# Side-chain replacements in a minibinder against a DUF960 protein

The target was a DUF960 domain-containing protein from Clostridiaceae, or possibly one domain of it. Its site comprised a helical face, two strand edges and neighbouring residues near the chain ends.

Target sequence: MFKKNNRYVTRGVNEEIDIRLQLIIWSMIDKLNDEGNVELDYLQVFKLRKEDNKIVINQSQEVPKYSRTYEIELEDIEIDNEIKVYVIDNGVEGSTMLFPWEY

The starting minibinder, 70 residues long: RRKTLLERLQERFGPDSVYRLQFDRPEVQAVQRQFLDKFMASAKNNPDRPVPKLERVPADLGPAYELRNQ

A model of the two together, with the target as the first chain:
């Protein structure tokens, strides 16, 4: 699931989400896949917020239920509230990063 | 034949609405390798370790994504 080739992002996400955060999101999926401890759900939910000088990124899925949070320092990023982003696996067709209202 | 997710997104939002990650670009892989190194070392973390910092994408990276209109 979530193969590295054919990873898509919508224009909306690409314009509103800093590229560094997009790459981190893809890497968090890769890390969870590589760990082999949890079967990945086709729908991965990411919640992004800023706390002081760091970005807090929560990754969650429903089946099997799983959630984890990473913190990372990134310069020149402002997030007013919480941003929710989906990453959806479509098998051999690829995976797409999009906003919930684009789904 | 059933339409793909990409085809459905392009129909809904337009042919210029979807970008594809150029994962094989060395600059993109360098960022992801930096992330994996900094976060895959979690078993080596201690309470005094600072929050990991990811360096900016290099200025000469070029677009990490390419527009998909096919």
């Amino acid at each position: 699931m979530f193969k590295k080739n054919n990873r898509y992002v919508t224009r909306g996400v690409n314009e509103e989400i800093d590229i560094r955060l997009q790459l981190i999101i893809w890497s968090m999926i890769d890390k969870l896949n590589d760990e082999g401890n949890v079967e990945l759900d086709y729908l991965q939910v990411f919640k992004l917020r800023k706390e002081d000088n760091k970005i807090v990124i929560n990754q969650s899925q429903e089946v099997p239920k799983y959630s984890r949070t990473y913190e990372i320092e990134l310069e020149d990023i402002e997030i007013d509230n919480e941003i929710k982003v989906y990453v959806i696996d479509n098998g051999v067709e690829g995976s797409t990063m999009l906003f919930p209202w684009e789904y | 034949r059933r339409k793909t997710l990409l085809e459905r997104l392009q129909e809904r939002f337009g042919p210029d609405s979807v970008y594809r990650l150029q994962f094989d670009r060395p600059e993109v892989q360098a960022v992801q390798r930096q992330f994996l190194d900094k976060f895959m070392a979690s078993a080596k973390n201690n309470p005094d370790r600072p929050v990991p910092k990811l360096e900016r994408v290099p200025a000469d990276l070029g677009p990490a994504y390419e527009l998909r209109n096919q």

All structures and binding changes were computed from modelled interfaces, and none was measured. Each step altered the best design so far, called the reference, and only improvements were carried forward. Residues belong to the binder unless marked as the target's.

## Step 1: L54K

In terms of predicted binding, L54K was a setback from the reference. In strand 2, L54 had rested against target I24 and L74 while pairing its backbone with target E73. The variant could not be placed reliably, plausibly because this nonpolar patch disfavored a charge.

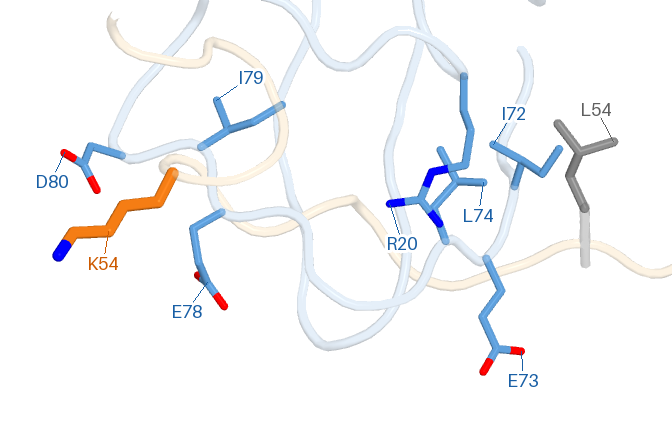
L54K overlaid on the earlier pose, with the old side chain gray, the new one orange and target residues, including I72, E73 and L74, blue. Throughout, dashed lines are the polar contacts of just the one model drawn; the text follows the consensus of the predictions, so the two can differ.

## Step 2: V51E

With V51E engineered into the binder, the target was expected to find it a looser partner. V51, in strand 2, had touched target K54, E71, I72 and E73. No dependable pose emerged, so repulsion from the two target glutamates remained an inference.

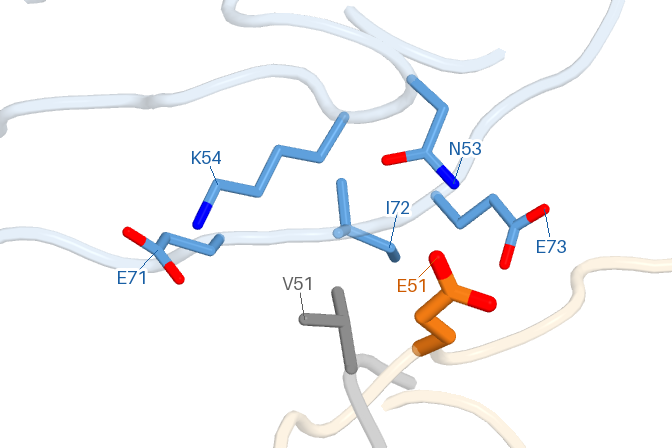
V51E overlaid on the earlier pose near target K54, E71 and E73.

## Step 3: R20M, L21F, Q32Y and K53R

The short version for R20M, L21F, Q32Y and K53R: likely no change in predicted binding. In strand 1, M20 added target N6 and F21 added target L23. The helix 2 hydrogen bond from position 32 moved from target S27 to D30, while R53 preserved a salt bridge to target E75. These extra contacts brought no evident advantage.

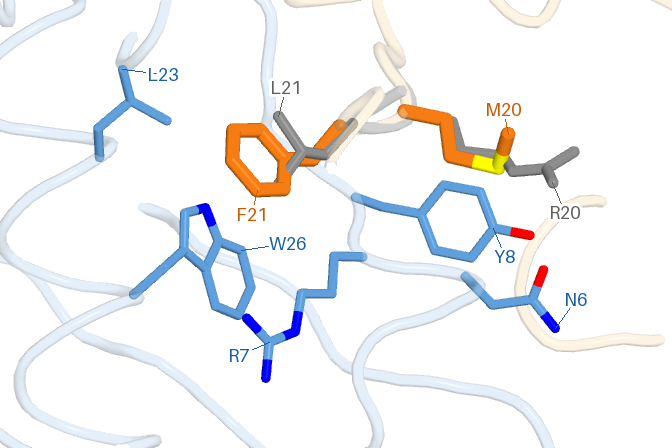
L21F and R20M with target N6, R7, Y8, L23 and W26.

## Step 4: L54D

L54D was expected to weaken the complex with the target. Like lysine, aspartate left the binding geometry uncertain. Losses with both charges suggested that target I24 and L74 needed a hydrophobic neighbour.

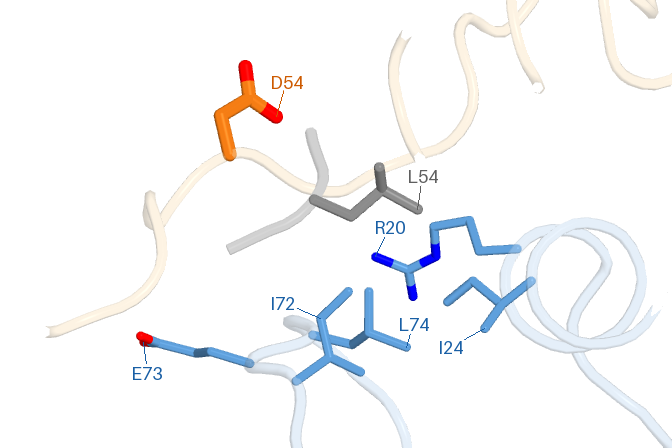
L54D overlaid on the earlier pose near target I24 and L74.

## Step 5: F13R, Y19E, M40H and Y65S

For computed binding, F13R, Y19E, M40H and Y65S were a move backward. The original side chains had met target E102, R11, K31 and the surface around I19, respectively. Removing three aromatic rings may have cost packing, but without a trustworthy pose no single cause could be assigned.

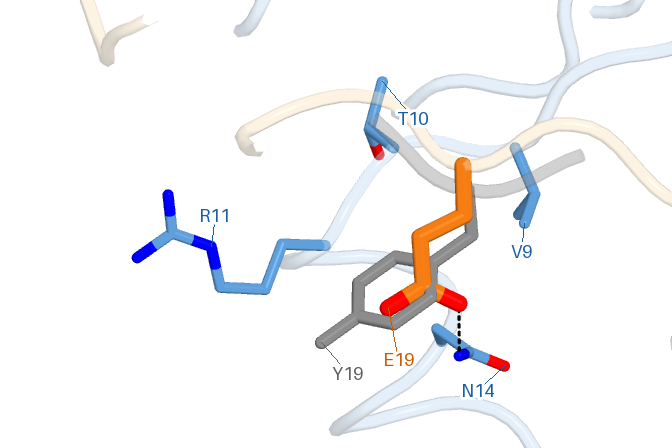
Y19E with target V9, T10, R11 and N14.

## Step 6: L5N, L21Q, K53R and Y65G

A binder carrying L5N, L21Q, K53R and Y65G was predicted to be a looser partner. L5 had lain against target N90, L21 against target R7 and W26, and Y65 against target V9, I19 and Q22. The variant's placement was unresolved. Lost nonpolar surface seemed a likelier cause than the conservative exchange at position 53.

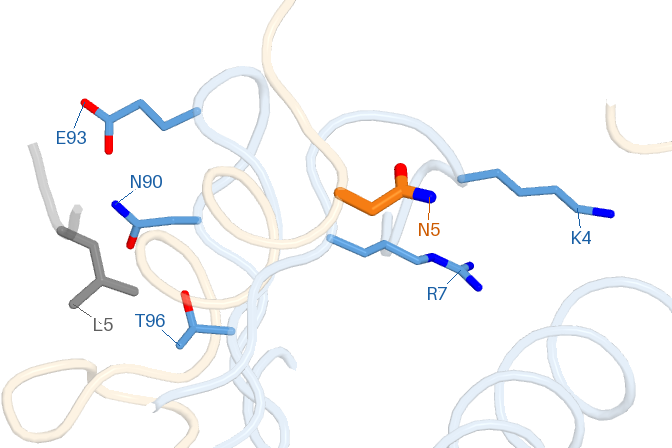
L5N overlaid on the earlier pose near target N90, E93 and T96.

## Step 7: L6I and V18Y

In brief, L6I and V18Y left modelled binding about the same. In helix 1, position 6 gave up target Y8 and only grazed target E93, while L9 shifted from target T96 to T10 and E102. In strand 1, Y18 met target Y8 as valine had. The starting design remained the reference.

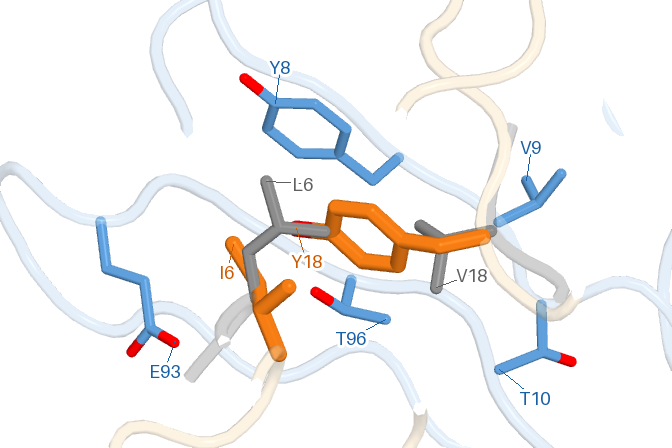
V18Y and L6I with target Y8, T10 and E93.

## Step 8: T4L, F39A, Y65L and R68Y

Together, T4L, F39A, Y65L and R68Y were expected to strengthen the complex greatly. Loop residue L4 settled against target E93, which threonine had only brushed. In helix 2, A39 kept target Y70 and traded target I72 for K31. In strand 3, L65 surrendered hydrogen bonds to target Q22 and W26 but retained target V9 and I19 and reached N14. Y68 stayed on target Y8.

Better nonpolar fit was a possible explanation, although this step could not apportion credit. All four replacements entered the reference.

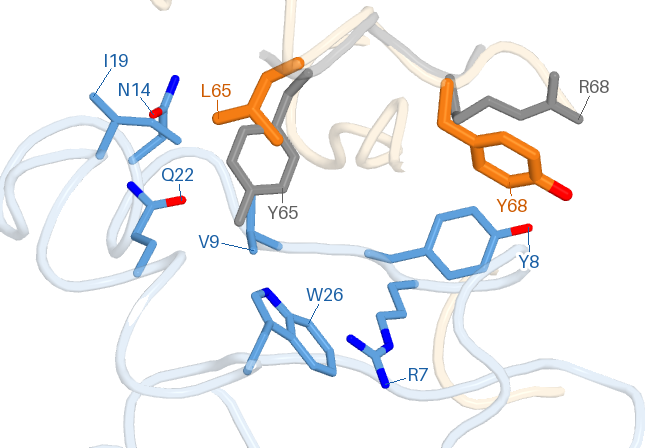
Y65L and R68Y with target Y8, V9, I19, Q22 and W26.

## Step 9: F35M

In predicted binding, F35M fell behind the new reference. From helix 2, phenylalanine had spanned target I24, S27, M28, Y70 and I72. Methionine reached only target R20 and I24, and nearby A39 lost its contacts too. The broad ring apparently filled this surface better than a flexible chain.

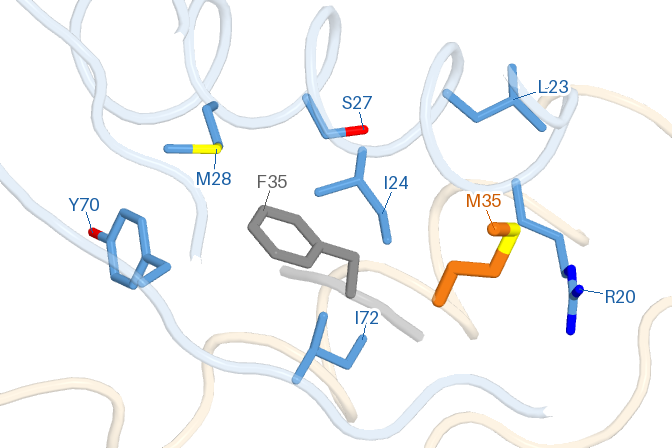
F35M with target R20, I24, M28 and Y70.

## Step 10: V31F and Y68L

With V31F and Y68L built in, the target was predicted to find the binder a tighter partner. V31, in helix 2, had touched only target L23, whereas F31 also covered target R20 and I24. Loop residue L68 retained target Y8, and R56 gained a salt bridge to target D76. The ring's wider reach may have helped, though it was not tested alone. Both replacements were kept.

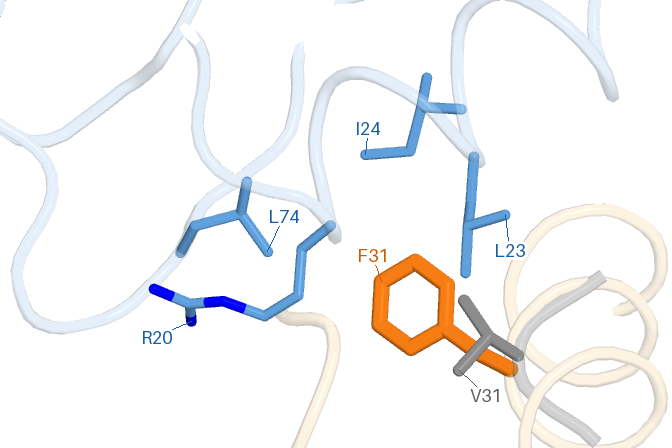
V31F with target R20, L23, I24 and L74.

## Step 11: P52V

The short prediction for P52V: likely better binding. Proline in strand 2 had paired its backbone with target E73. Valine paired with both target E71 and E73 and leaned against target I72. Unlike proline, valine has a backbone NH to donate and favors extended strands, which probably improved the pairing. Binder R49 also gained a salt bridge to target E51. P52V joined the reference.

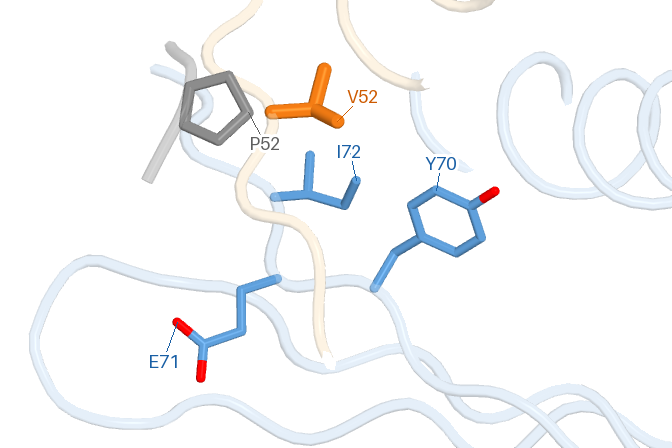
P52V with target Y70, E71 and I72.

## Step 12: L4A, F13M, A64S and L67F

The set L4A, F13M, A64S and L67F was expected to weaken the complex. F13, in helix 1, had covered target W101 and E102, but methionine scarcely reached the latter. A4 still met target E93, and neither S64 nor F67 made lasting contact. Losing the ring at position 13 was a plausible but unproven cause.

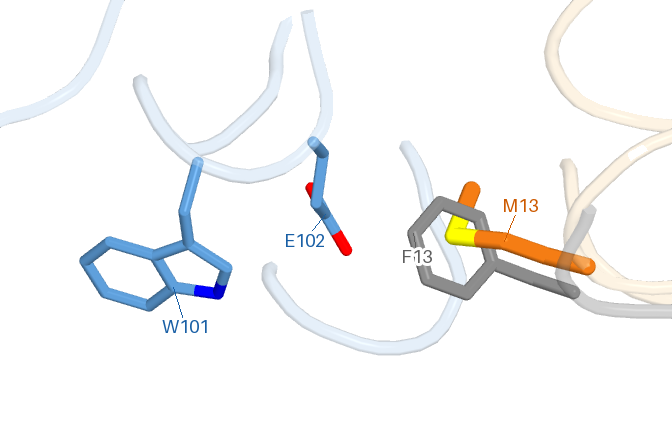
F13M with target W101 and E102.

## Step 13: S17E

In terms of computed binding, S17E was a large setback. This loop position kept its backbone hydrogen bond to target R11, and glutamate added packing and a salt bridge there. L6 and L9, however, lost target T96 and T10, respectively. Helix 1 may have been displaced, but the contacts did not explain the size of the loss.

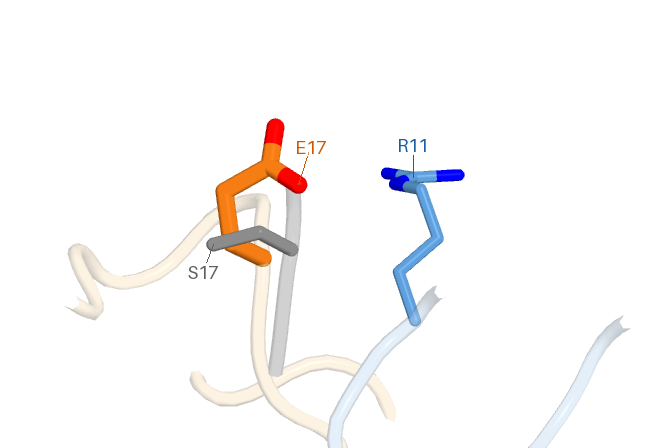
S17E with target R11.

## Step 14: L9M, D16N, V18L and L61V

Introducing L9M, D16N, V18L and L61V was predicted to make the binder a far looser partner. M9 lost target L98, position 18 moved from target Y8 to T10, and L6 left target T96. The loop residues N16 and V61 preserved their contacts, pointing tentatively to poorer packing by helix 1 and strand 1.

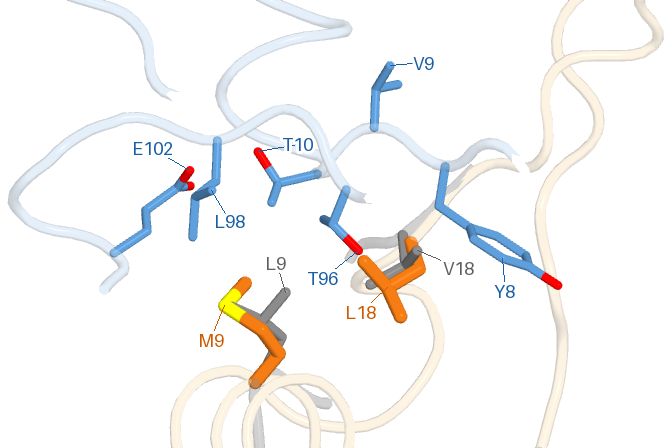
L9M and V18L with target Y8, T10, L98 and E102.

## Step 15: L65Y

The forecast for L65Y, in short: likely worse binding. Restoring tyrosine recovered hydrogen bonds to target Q22 and W26, but L21 and V28 lost target L23, and Y19 lost target N14. The bulkier ring may have disturbed neighbouring packing. This reversal isolated one replacement from step 8 and favored leucine in this background.

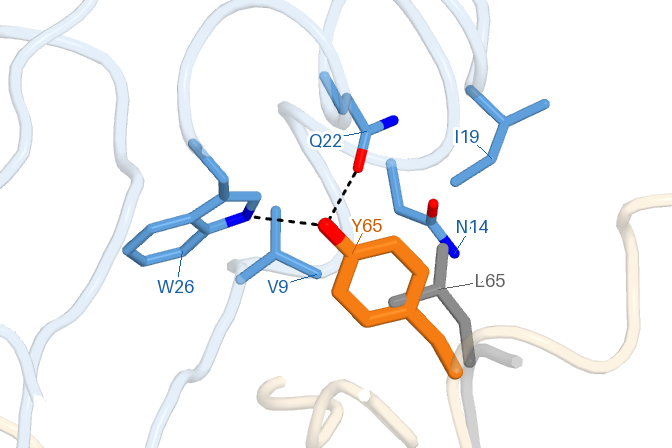
L65Y with target V9, I19, Q22 and W26.

## Step 16: R12M, D16I, F23E and R49E

R12M, D16I, F23E and R49E were expected to weaken the complex severely. M12 lost arginine's hydrogen bonds to the backbone of target W101 and E102, and I16 disengaged from target R11. Loop residue E49 forfeited salt bridges to target E51 and E71, putting a negative charge beside the latter. A new bridge from E23 to target R7 apparently could not compensate.

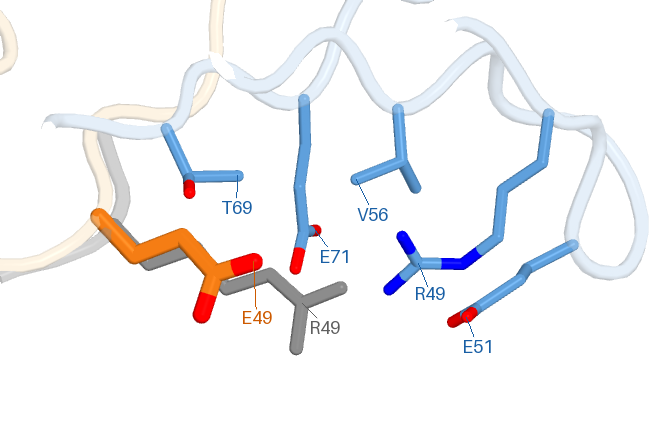
Binder R49E with target R49, E51, T69 and E71.

## Step 17: Q32R and A64P

For modelled binding, Q32R and A64P were a retreat from the reference. Q32 had hydrogen-bonded to target S27 and D30. Arginine formed a salt bridge with target D30 but approached the positive target K4, while P64 sat more fully against target I19. Either charge repulsion or a stiffened loop could have contributed.

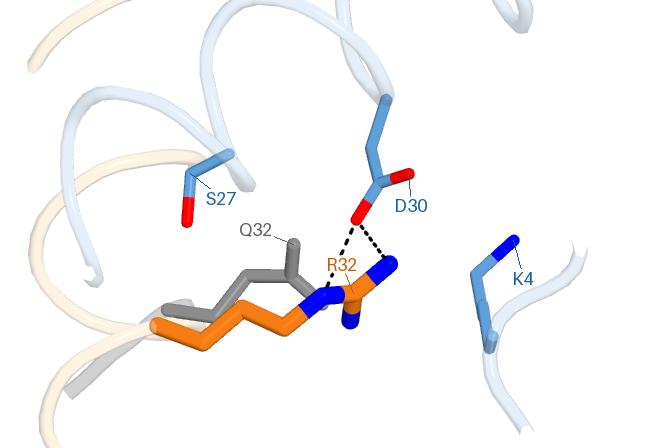
Q32R with target K4, S27 and D30.

## Step 18: R20Q

With R20Q in place, the target was expected to find the binder an essentially unchanged partner. Glutamine reproduced arginine's contact with target Y8 and its hydrogen bond to the backbone of target N5, suggesting that this strand 1 position needed no charge. The reference kept arginine.

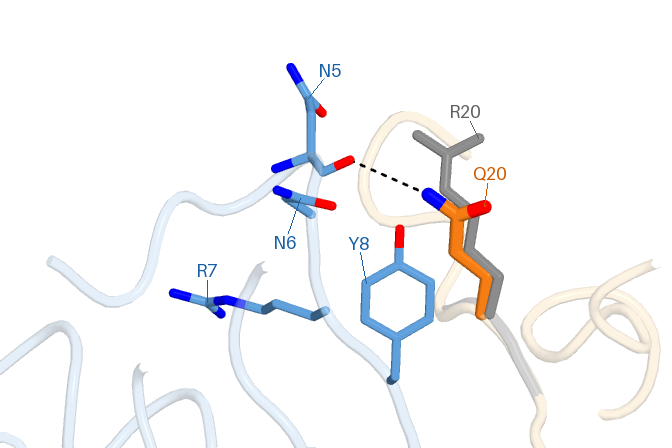
R20Q with target N5, N6, R7 and Y8.

## Step 19: D16R, Y19I, P50Y and K53I

The short version for D16R, Y19I, P50Y and K53I: much worse predicted binding. R16 lost the backbone hydrogen bond to target R11, perhaps through charge repulsion. I19 stayed paired with target V9, Y50 broadened its contacts and I53 still touched target E73, yet L54 lost its backbone bond to that glutamate. No replacement could be blamed alone.

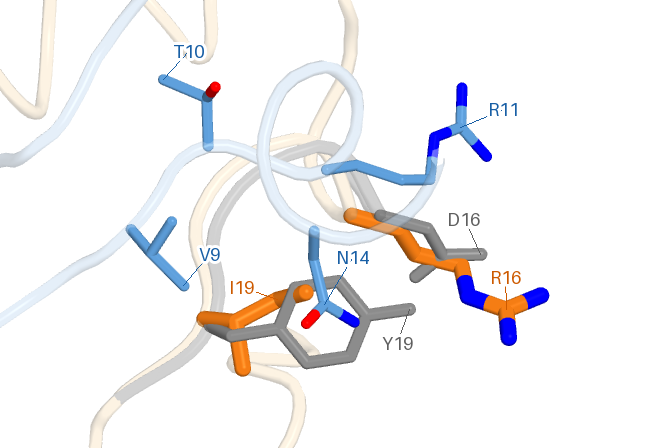
Y19I and D16R with target V9, R11 and N14.

## The resulting design and the target's preferences

The best design was the reference set in step 11, predicted to bind far better than the start. It differed by T4L, V31F, F39A, P52V, Y65L and R68L.

Final sequence: RRKLLLERLQERFGPDSVYRLQFDRPEVQAFQRQFLDKAMASAKNNPDRPVVKLERVPADLGPALELLNQ

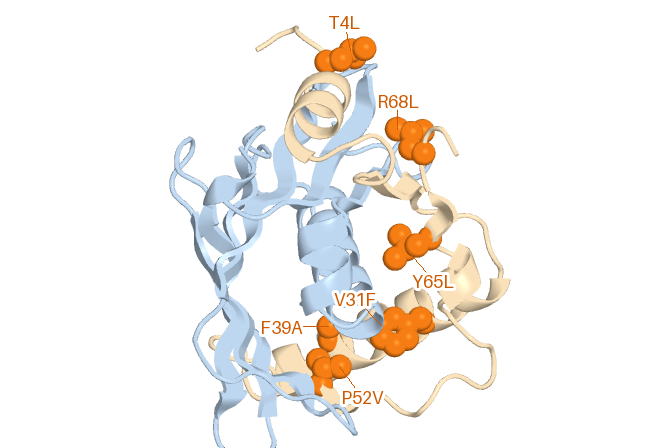
The final complex, with the target pale blue, the binder pale orange and side chains differing from the start as orange spheres.

The predictions favored backbone pairing at both target strand edges: Y19 and L21 with target V9 and R7, and P50, V52 and L54 with target E71 and E73. Valine suited position 52 better than proline.

They also favored well-fitted hydrophobic side chains: phenylalanines at 31 and 35 on the target helix, leucine at 54 beside target I24 and L74, and leucine at 65 beside target V9 and I19. Grouped replacements gave less certain support to L9 and F13 for packing near the target's C-terminus, R12, D16 and Q32 for hydrogen bonds, and binder R49 for salt bridges. Position 20 tolerated an uncharged side chain.

The predicted liabilities were either charge at 54, glutamate at 17 or 51, methionine at 35 and tyrosine at 65. An added salt bridge or hydrogen bond did not ensure a predicted gain, particularly when packing was lost elsewhere.